The target is a DUF6869 domain-containing protein from Xanthomonadaceae.

Target sequence: MEDSIDIETWANAFIELHSIEQEIDTDHPLWWAVERTFHGLRRDDAEDLWDFVLFVLGRRPNENVLSCLAAGPLEDLIAYDGKYFIDRIELLVLHDPAFKHLLGGVWQNQTPSDIWSRVEQCRGAAW

Starting nanobody, numbered sequentially: AVQLQASGGGFVQPGGSLRLSCAASGFTLRYFDIGWFRQAPGKEREFVSSIRPMGGGTNYADSVKGRFTISRDNSKNTVYLQMNSLRAEDTATYYCAKSLSPFFRGPYSYWGQGTQVTVSS

Computed backbone of the complex, before any changes:
């Protein structure tokens, strides 16, 4: 089976797109990474989106990238699939200060209240 | 050219309703956060509401929660703000704006001209 998604290539494109404050629209050469990130919200692709978030975070990117990572893919993953990931989130927060910090940029949006209360209890300061 | 056109303002009595529209041209609205902001004379512009791309997650300022509803019609490339139970303090020029990129909540860019909302007896 070909894994049709090279997470490193996807993560590198996301980092390049968001490292500076710039306008990004559908004609950008890296627009495919935007679309891939949105498509990662499908339930069958949620594990790839989780791995992508961790890969990007592990590259220790700048604050612009972190803001986009939190407000985009991580927030959406929690909102749509939080029940599948909340246990992993809670465990990761205990051992990864960067992830705990990242979680502070996530807003509730449509996240069910039982999942959101657990996120709030384990995350760092909101930013 | 990227444009956002806010419309739908007017005069309304306290307790009344209005629906504002923010029509986009020159870009595909579904991929961006769209926000509504308002500014009364002599005051700073303040956040009112925003809607996230594609999935439609929404945020509201505390002052408007439960009274205002933001929504999106991607087939019309338009975002709406339904304003119910209007109060005198809602009087302002209302502006819509898009995020710089698909995953930013802000900063916002491409401010259109505003539409005036006046709540008075």
């Amino acid at each position: 089976m070909e894994d049709s998604i090279d997470i490193e290539t996807w993560a590198n494109a996301f980092i390049e797109l968001h490292s500076i404050e710039q306008e990004i629209d559908t004609d950008h050469p890296l627009w495919w990474a935007v679309e891939r990130t949105f498509h990662g919200l499908r339930r069958d692709d949620a594990e790839d989106l989780w791995d992508f978030v961790l890969f990007v975070l592990g590259r220790r990117p700048n604050e612009n990238v972190l803001s986009c990572l939190a407000a985009g893919p991580l927030e959406d993953l929690i909102a749509y699939d939080g029940k599948y990931f909340i246990d992993r989130i809670e465990l990761l927060v205990l051992h990864d200060p960067a992830f705990k910090h990242l979680l502070g940029g996530v807003w509730q949006n449509q996240t069910p209240s039982d999942i959101w209360s657990r996120v709030e209890q384990c995350r760092g300061a909101a930013w | 050219a990227v444009q956002l056109q806010a419309s739908g303002g007017g005069f309304v009595q306290p307790g009344g309703s209005l629906r504002l529209s923010c029509a986009a041209s020159g870009f595909t609205l579904r991929y961006f956060d769209i926000g509504w902001f308002r500014q009364a004379p002599g005051k700073e512009r303040e956040f009112v509401s925003s809607i996230r791309p594609m999935g439609g997650g929404t945020n509201y300022a505390d002052s408007v929660k439960g009274r205002f509803t933001i929504s999106r019609d991607n087939s019309k490339n338009t975002v709406y703000l339904q304003m119910n139970s209007l109060r005198a303090e809602d009087t302002a020029t209302y502006y819509c704006a898009k995020s710089l990129s698909p995953f930013f909540r802000g900063p916002y860019s491409y401010w259109g001209q505003g539409t005036q909302v006046t709540v008075s007896s």

All structures and outcomes here are computed predictions about the interface, not measurements.

## Round 1: Arg52 to Tyr

The binder's Arg52, in CDR2, forms salt bridges with target Glu75 and Asp76 and hydrogen-bonds to the Ala71 backbone. The predicted outcome of swapping it for Tyr is essentially no change in engagement, so the starting design remains the reference, the best design so far.

Tyr loses those polar links and rests against target Trp107 and Asn109. The new packing may offset the lost charge pairing.

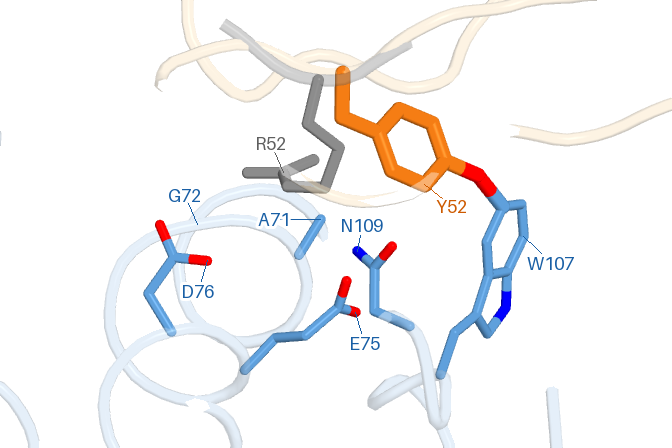
Arg52 (gray) to Tyr (orange), with target Ala71, Glu75, Asp76, Trp107 and Asn109 in blue. In every panel, a dashed line is a polar contact in that particular model; the discussion ignores those that don't recur across predictions.

## Round 2: Pro53 to Ala

Binder Pro53, also in CDR2, lies against target Phe38. With Ala, the modelled interface is plausibly more stable, and this becomes the reference.

Ala only grazes Phe38, and binder Arg52 loses its bridge to Asp76, but binder Phe32 now meets target Trp31 and binder Met54 meets Asp76. Removing proline's backbone constraint may let the loop settle better.

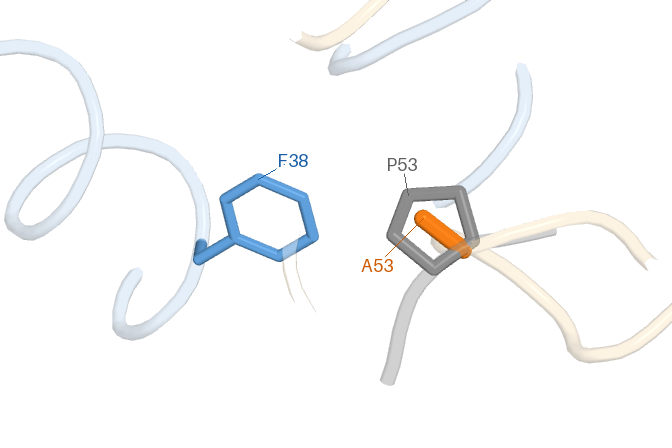
Pro53 to Ala, beside target Phe38.

## Round 3: Ser101 to Thr

Ser101, in the binder's CDR3, touches target Ile24. The prediction is that Thr probably impairs binding, so Ser stays.

Thr still touches Ile24, but binder Phe104 loses contact with target Glu21. The branched side chain may nudge the loop out of position.

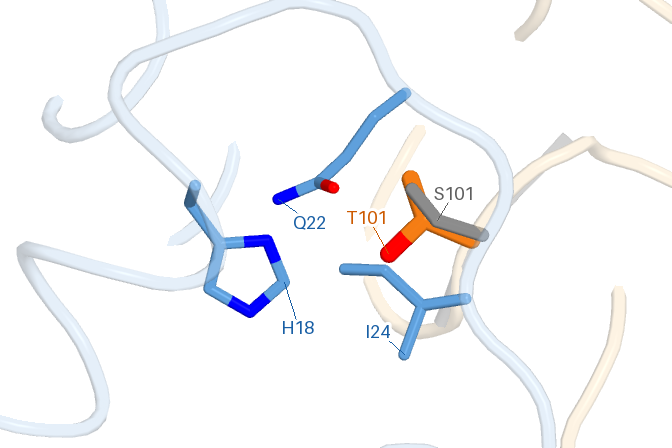
Ser101 to Thr, with target His18, Gln22 and Ile24.

## Round 4: Phe103 to Gly

CDR3's Phe103 nestles among target helix residues Phe14, Val34, Thr37, Phe38, Cys68 and Gly72. The Gly variant is predicted to associate far less readily than the reference and is dropped.

It cannot be placed reliably on the target, so its contacts are unknown. Removing the ring presumably empties a largely hydrophobic pocket and loosens the loop.

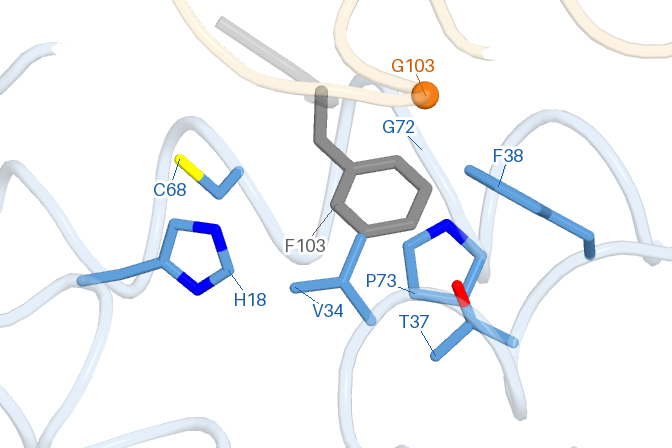
Phe103 to Gly, with target Val34, Thr37, Phe38, Cys68 and Gly72.

## Round 5: Arg30 to Asn

Arg30, in CDR1, only brushes target Phe38 and His39. The Asn variant is about level with the reference in predicted binding, and Arg stays.

Asn makes no consistent contact. Binder Pro102 picks up target Phe38, while binder Met54 leaves target Asp76. Position 30 seems too peripheral to matter much.

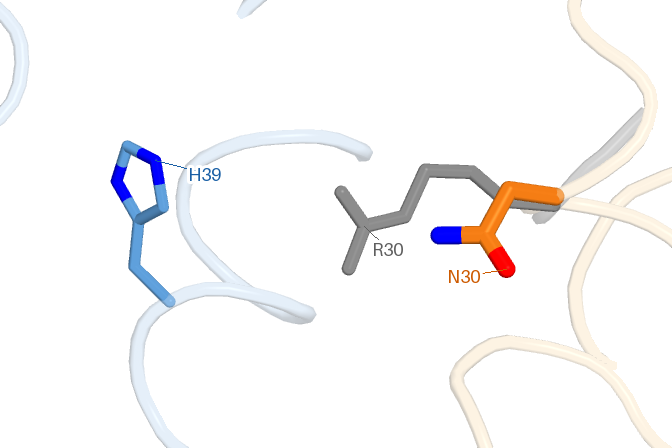
Arg30 to Asn, near target His39.

## Round 6: Gly55 to Tyr

Gly55, in CDR2, hydrogen-bonds through its backbone to target Asp76. The computed result of swapping in Tyr is improved engagement, making this the reference.

The ring lies against target Leu41, Asp76 and Tyr80. Its hydroxyl bonds to the target's Phe38 backbone, and its own backbone bonds to Tyr80. Among other shifts, binder Arg52 regains its bridge to Asp76. The gain likely comes from covering surface that glycine cannot reach.

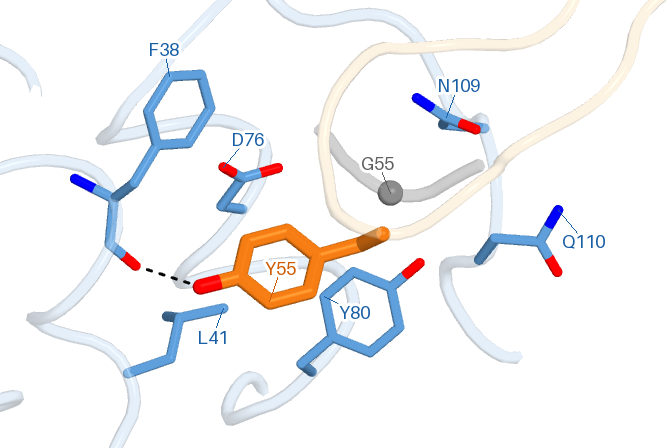
Gly55 to Tyr, with target Phe38, Leu41, Asp76 and Tyr80.

## Round 7: Phe103 to Pro

Binder Phe103 still occupies its pocket between the target's helices. After the swap to Pro, the modelled interface is plausibly much less stable, so Phe stays.

Pro reaches only target Cys68 and Gly72, and binder Tyr31 loses its hold on target Glu35. New links from binder Lys98 and Ser109 to target Glu23 do not compensate. Like Gly, Pro is probably too small for the pocket.

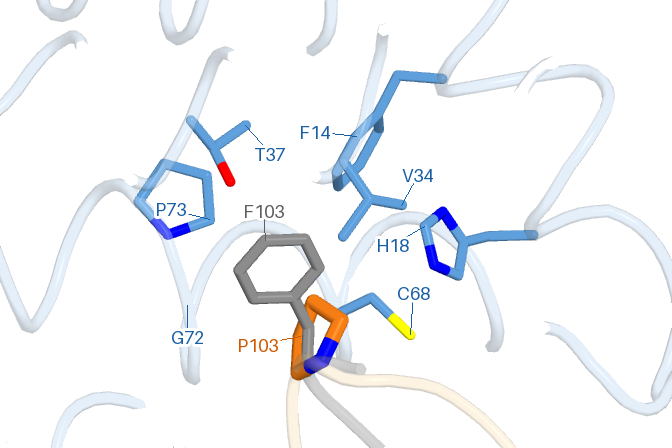
Phe103 to Pro, with target Phe14, Val34, Thr37, Cys68 and Gly72.

## Round 8: Arg52 to Lys

Binder Arg52 now bonds to the backbones of target Ala71 and Gly72 and pairs with Glu75 and Asp76. Lys probably improves binding, according to the prediction, and is carried into the reference.

Lys keeps the salt bridges and the Ala71 bond, but loses the Gly72 bond and the packing against Glu75. The contacts alone don't explain the gain, though the smaller charged tip may fit more comfortably.

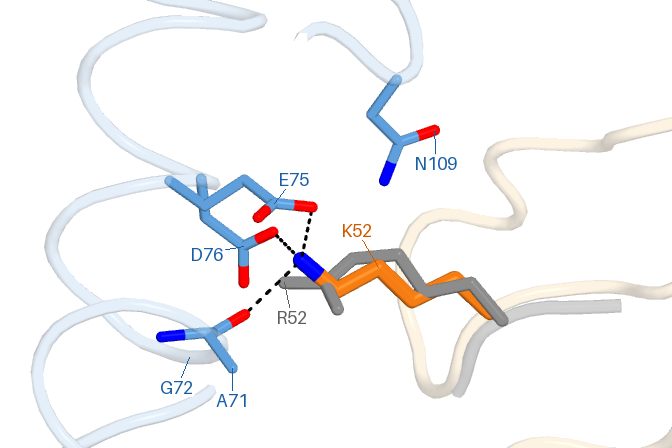
Arg52 to Lys, with target Ala71, Gly72, Glu75 and Asp76.

## Round 9: Arg105 to His

CDR3's Arg105 lies along target Ala71 and Trp107, forms a salt bridge with Glu75 and bonds to the backbone of target Gly105. The His variant is expected to associate less readily than the reference and is set aside.

His preserves the packing, but loses the backbone bond and offers Glu75 only a hydrogen bond. Being shorter and mostly neutral, it probably suits this acidic spot less well.

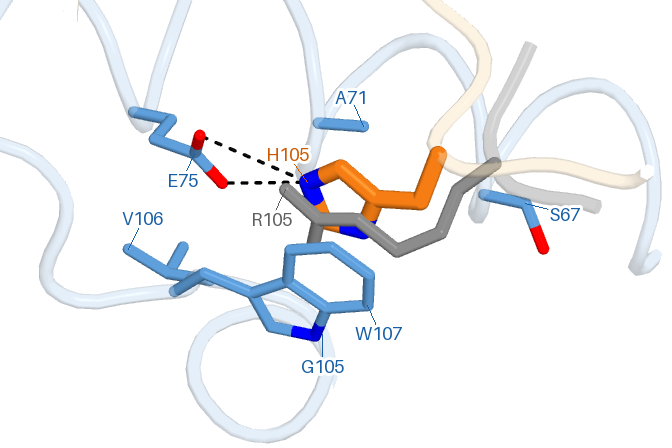
Arg105 to His, with target Ala71, Glu75, Gly105 and Trp107.

## Round 10: Phe27 to Lys

Phe27, in CDR1, makes glancing contact with target Asp25. The Lys variant is a weaker predicted binder than the reference, so Phe remains.

Lys sits against Asp25, and binder Phe32 gains contact with target Asp25 and Trp31. These additions don't account for the loss. Perhaps Phe27 helps hold CDR1 in shape.

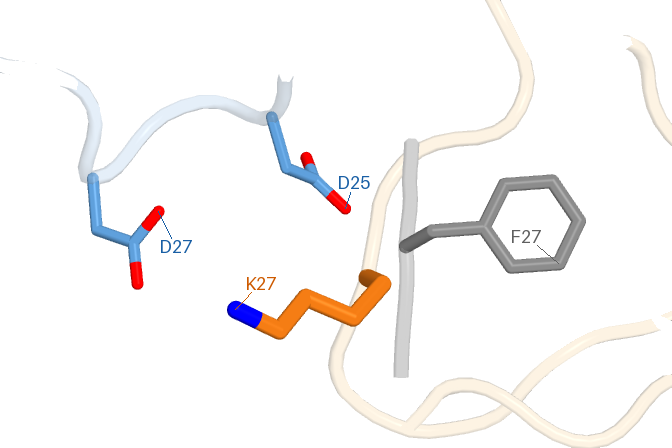
Phe27 to Lys, near target Asp25 and Asp27.

## Round 11: Tyr55 to Phe

Binder Tyr55 contacts target Phe38, Leu41, Asp76 and Tyr80, with its hydroxyl bonded to the Phe38 backbone. Swapping to Phe leaves predicted engagement about the same, and the reference keeps Tyr.

Phe covers the same residues and bonds through its backbone to Tyr80. This suggests that the ring matters more than the hydroxyl.

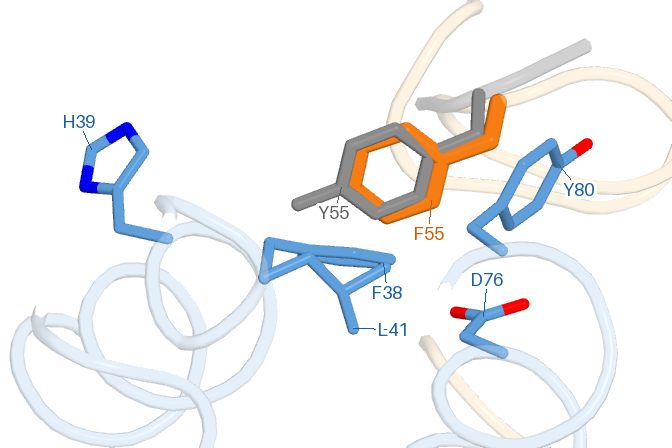
Tyr55 to Phe, with target Phe38, Leu41, Asp76 and Tyr80.

## Round 12: Pro102 to Asp

CDR3's Pro102 presses against target Ile24, Trp31, Val34 and Phe38. With Asp, the computed interface is plausibly far less stable, so Pro stays.

Asp hydrogen-bonds to target His18 and retains Trp31 and Val34, but loses Ile24 and Phe38. Binder Tyr31, Leu100 and Phe103 also shed contacts. Burying a charge in this greasy patch likely costs more than the hydrogen bond repays.

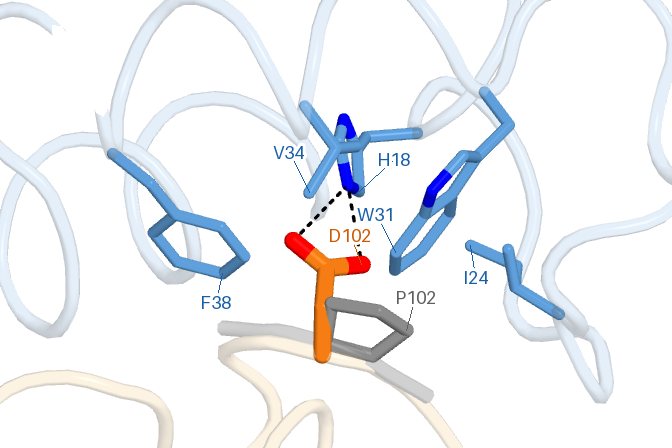
Pro102 to Asp, with target His18, Ile24, Trp31, Val34 and Phe38.

## Round 13: Lys52 to Asn

Binder Lys52 pairs with target Glu75 and Asp76 and bonds to the Ala71 backbone. Asn is predicted to impair binding severely and is not kept.

No dependable bound arrangement emerges. Lost charge may be only part of the reason, since neutral Tyr matches Arg in the starting design. Short, neutral Asn probably supplies neither the salt bridges nor Tyr's substitute packing.

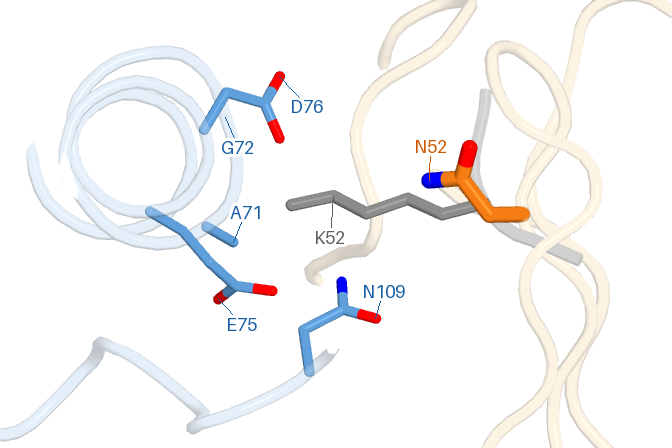
Lys52 to Asn, with target Ala71, Glu75 and Asp76.

## Round 14: Thr28 to Pro

Thr28, in CDR1, skims target Thr26. The Pro variant is expected to associate about as readily as the reference, which stays unchanged.

Pro sits more snugly on Thr26, and binder Phe32 meets target Trp31. These contacts apparently add little.

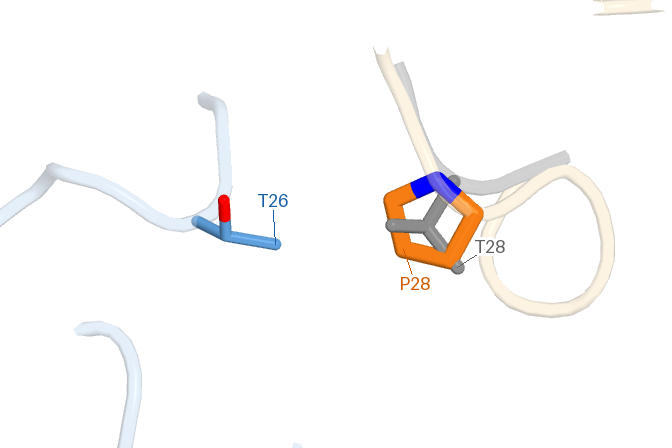
Thr28 to Pro, beside target Thr26.

## Round 15: Arg105 to Ile

Binder Arg105 combines packing against target Ala71 and Trp107 with polar links to Glu75 and Gly105. The Ile variant is a much weaker predicted binder than the reference, so Arg stays.

Ile keeps only Ala71. New contacts from binder Leu100 to target Ile24 and from binder Phe104 to target Cys68 do not rescue it. Ile probably fares worse than His because it also gives up Trp107 and any bond to Glu75.

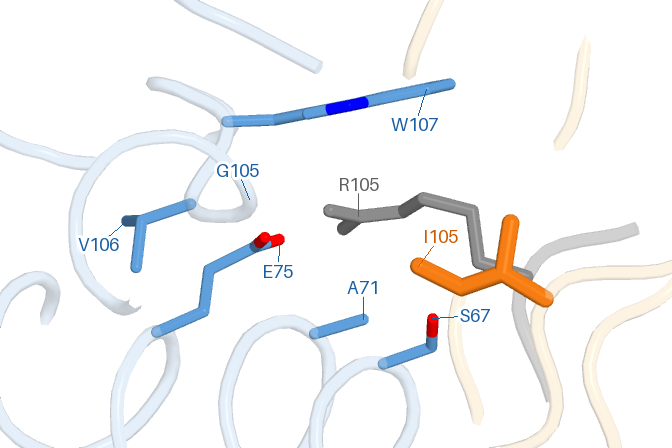
Arg105 to Ile, with target Ala71, Glu75, Gly105 and Trp107.

## The best design and what the predictions favor

The best design comes from round 8 and combines Pro53 to Ala, Gly55 to Tyr and Arg52 to Lys. Its predicted binding is far better than the starting design's, with moderate confidence in the modelled interface.

Final sequence: AVQLQASGGGFVQPGGSLRLSCAASGFTLRYFDIGWFRQAPGKEREFVSSIKAMYGGTNYADSVKGRFTISRDNSKNTVYLQMNSLRAEDTATYYCAKSLSPFFRGPYSYWGQGTQVTVSS

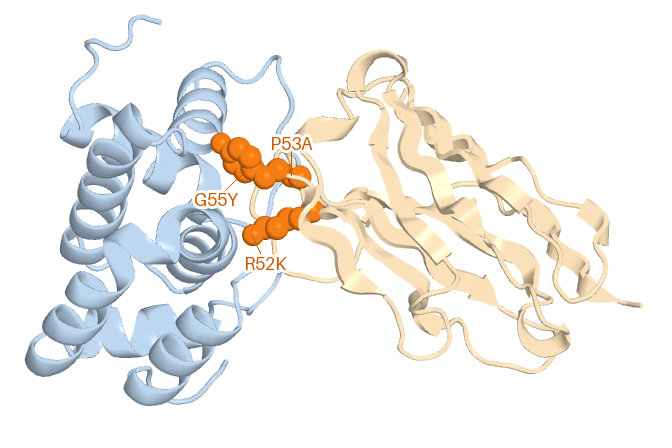
The final complex, with the target pale blue, the binder pale orange and the changed side chains Lys52, Ala53 and Tyr55 as orange spheres.

The predictions favor a hydrophobic CDR3 tip, with a large aromatic ring at 103 between the target's helices and a compact nonpolar Pro102 against target Ile24, Trp31, Val34 and Phe38. Beside this tip, the target's acidic Glu75 and Asp76 are best met by long, positive side chains, namely Lys at binder position 52 and Arg at 105. In CDR2, Ala is favored over Pro at 53, and either Tyr or Phe at 55 serves to cover target Leu41 and Tyr80.

They argue against small residues at binder position 103, Asp at 102, Thr at 101, Lys at 27, and shorter, uncharged side chains such as Asn at 52 or Ile and His at 105. Positions 28 and 30 tolerate the swaps tried without predicted benefit.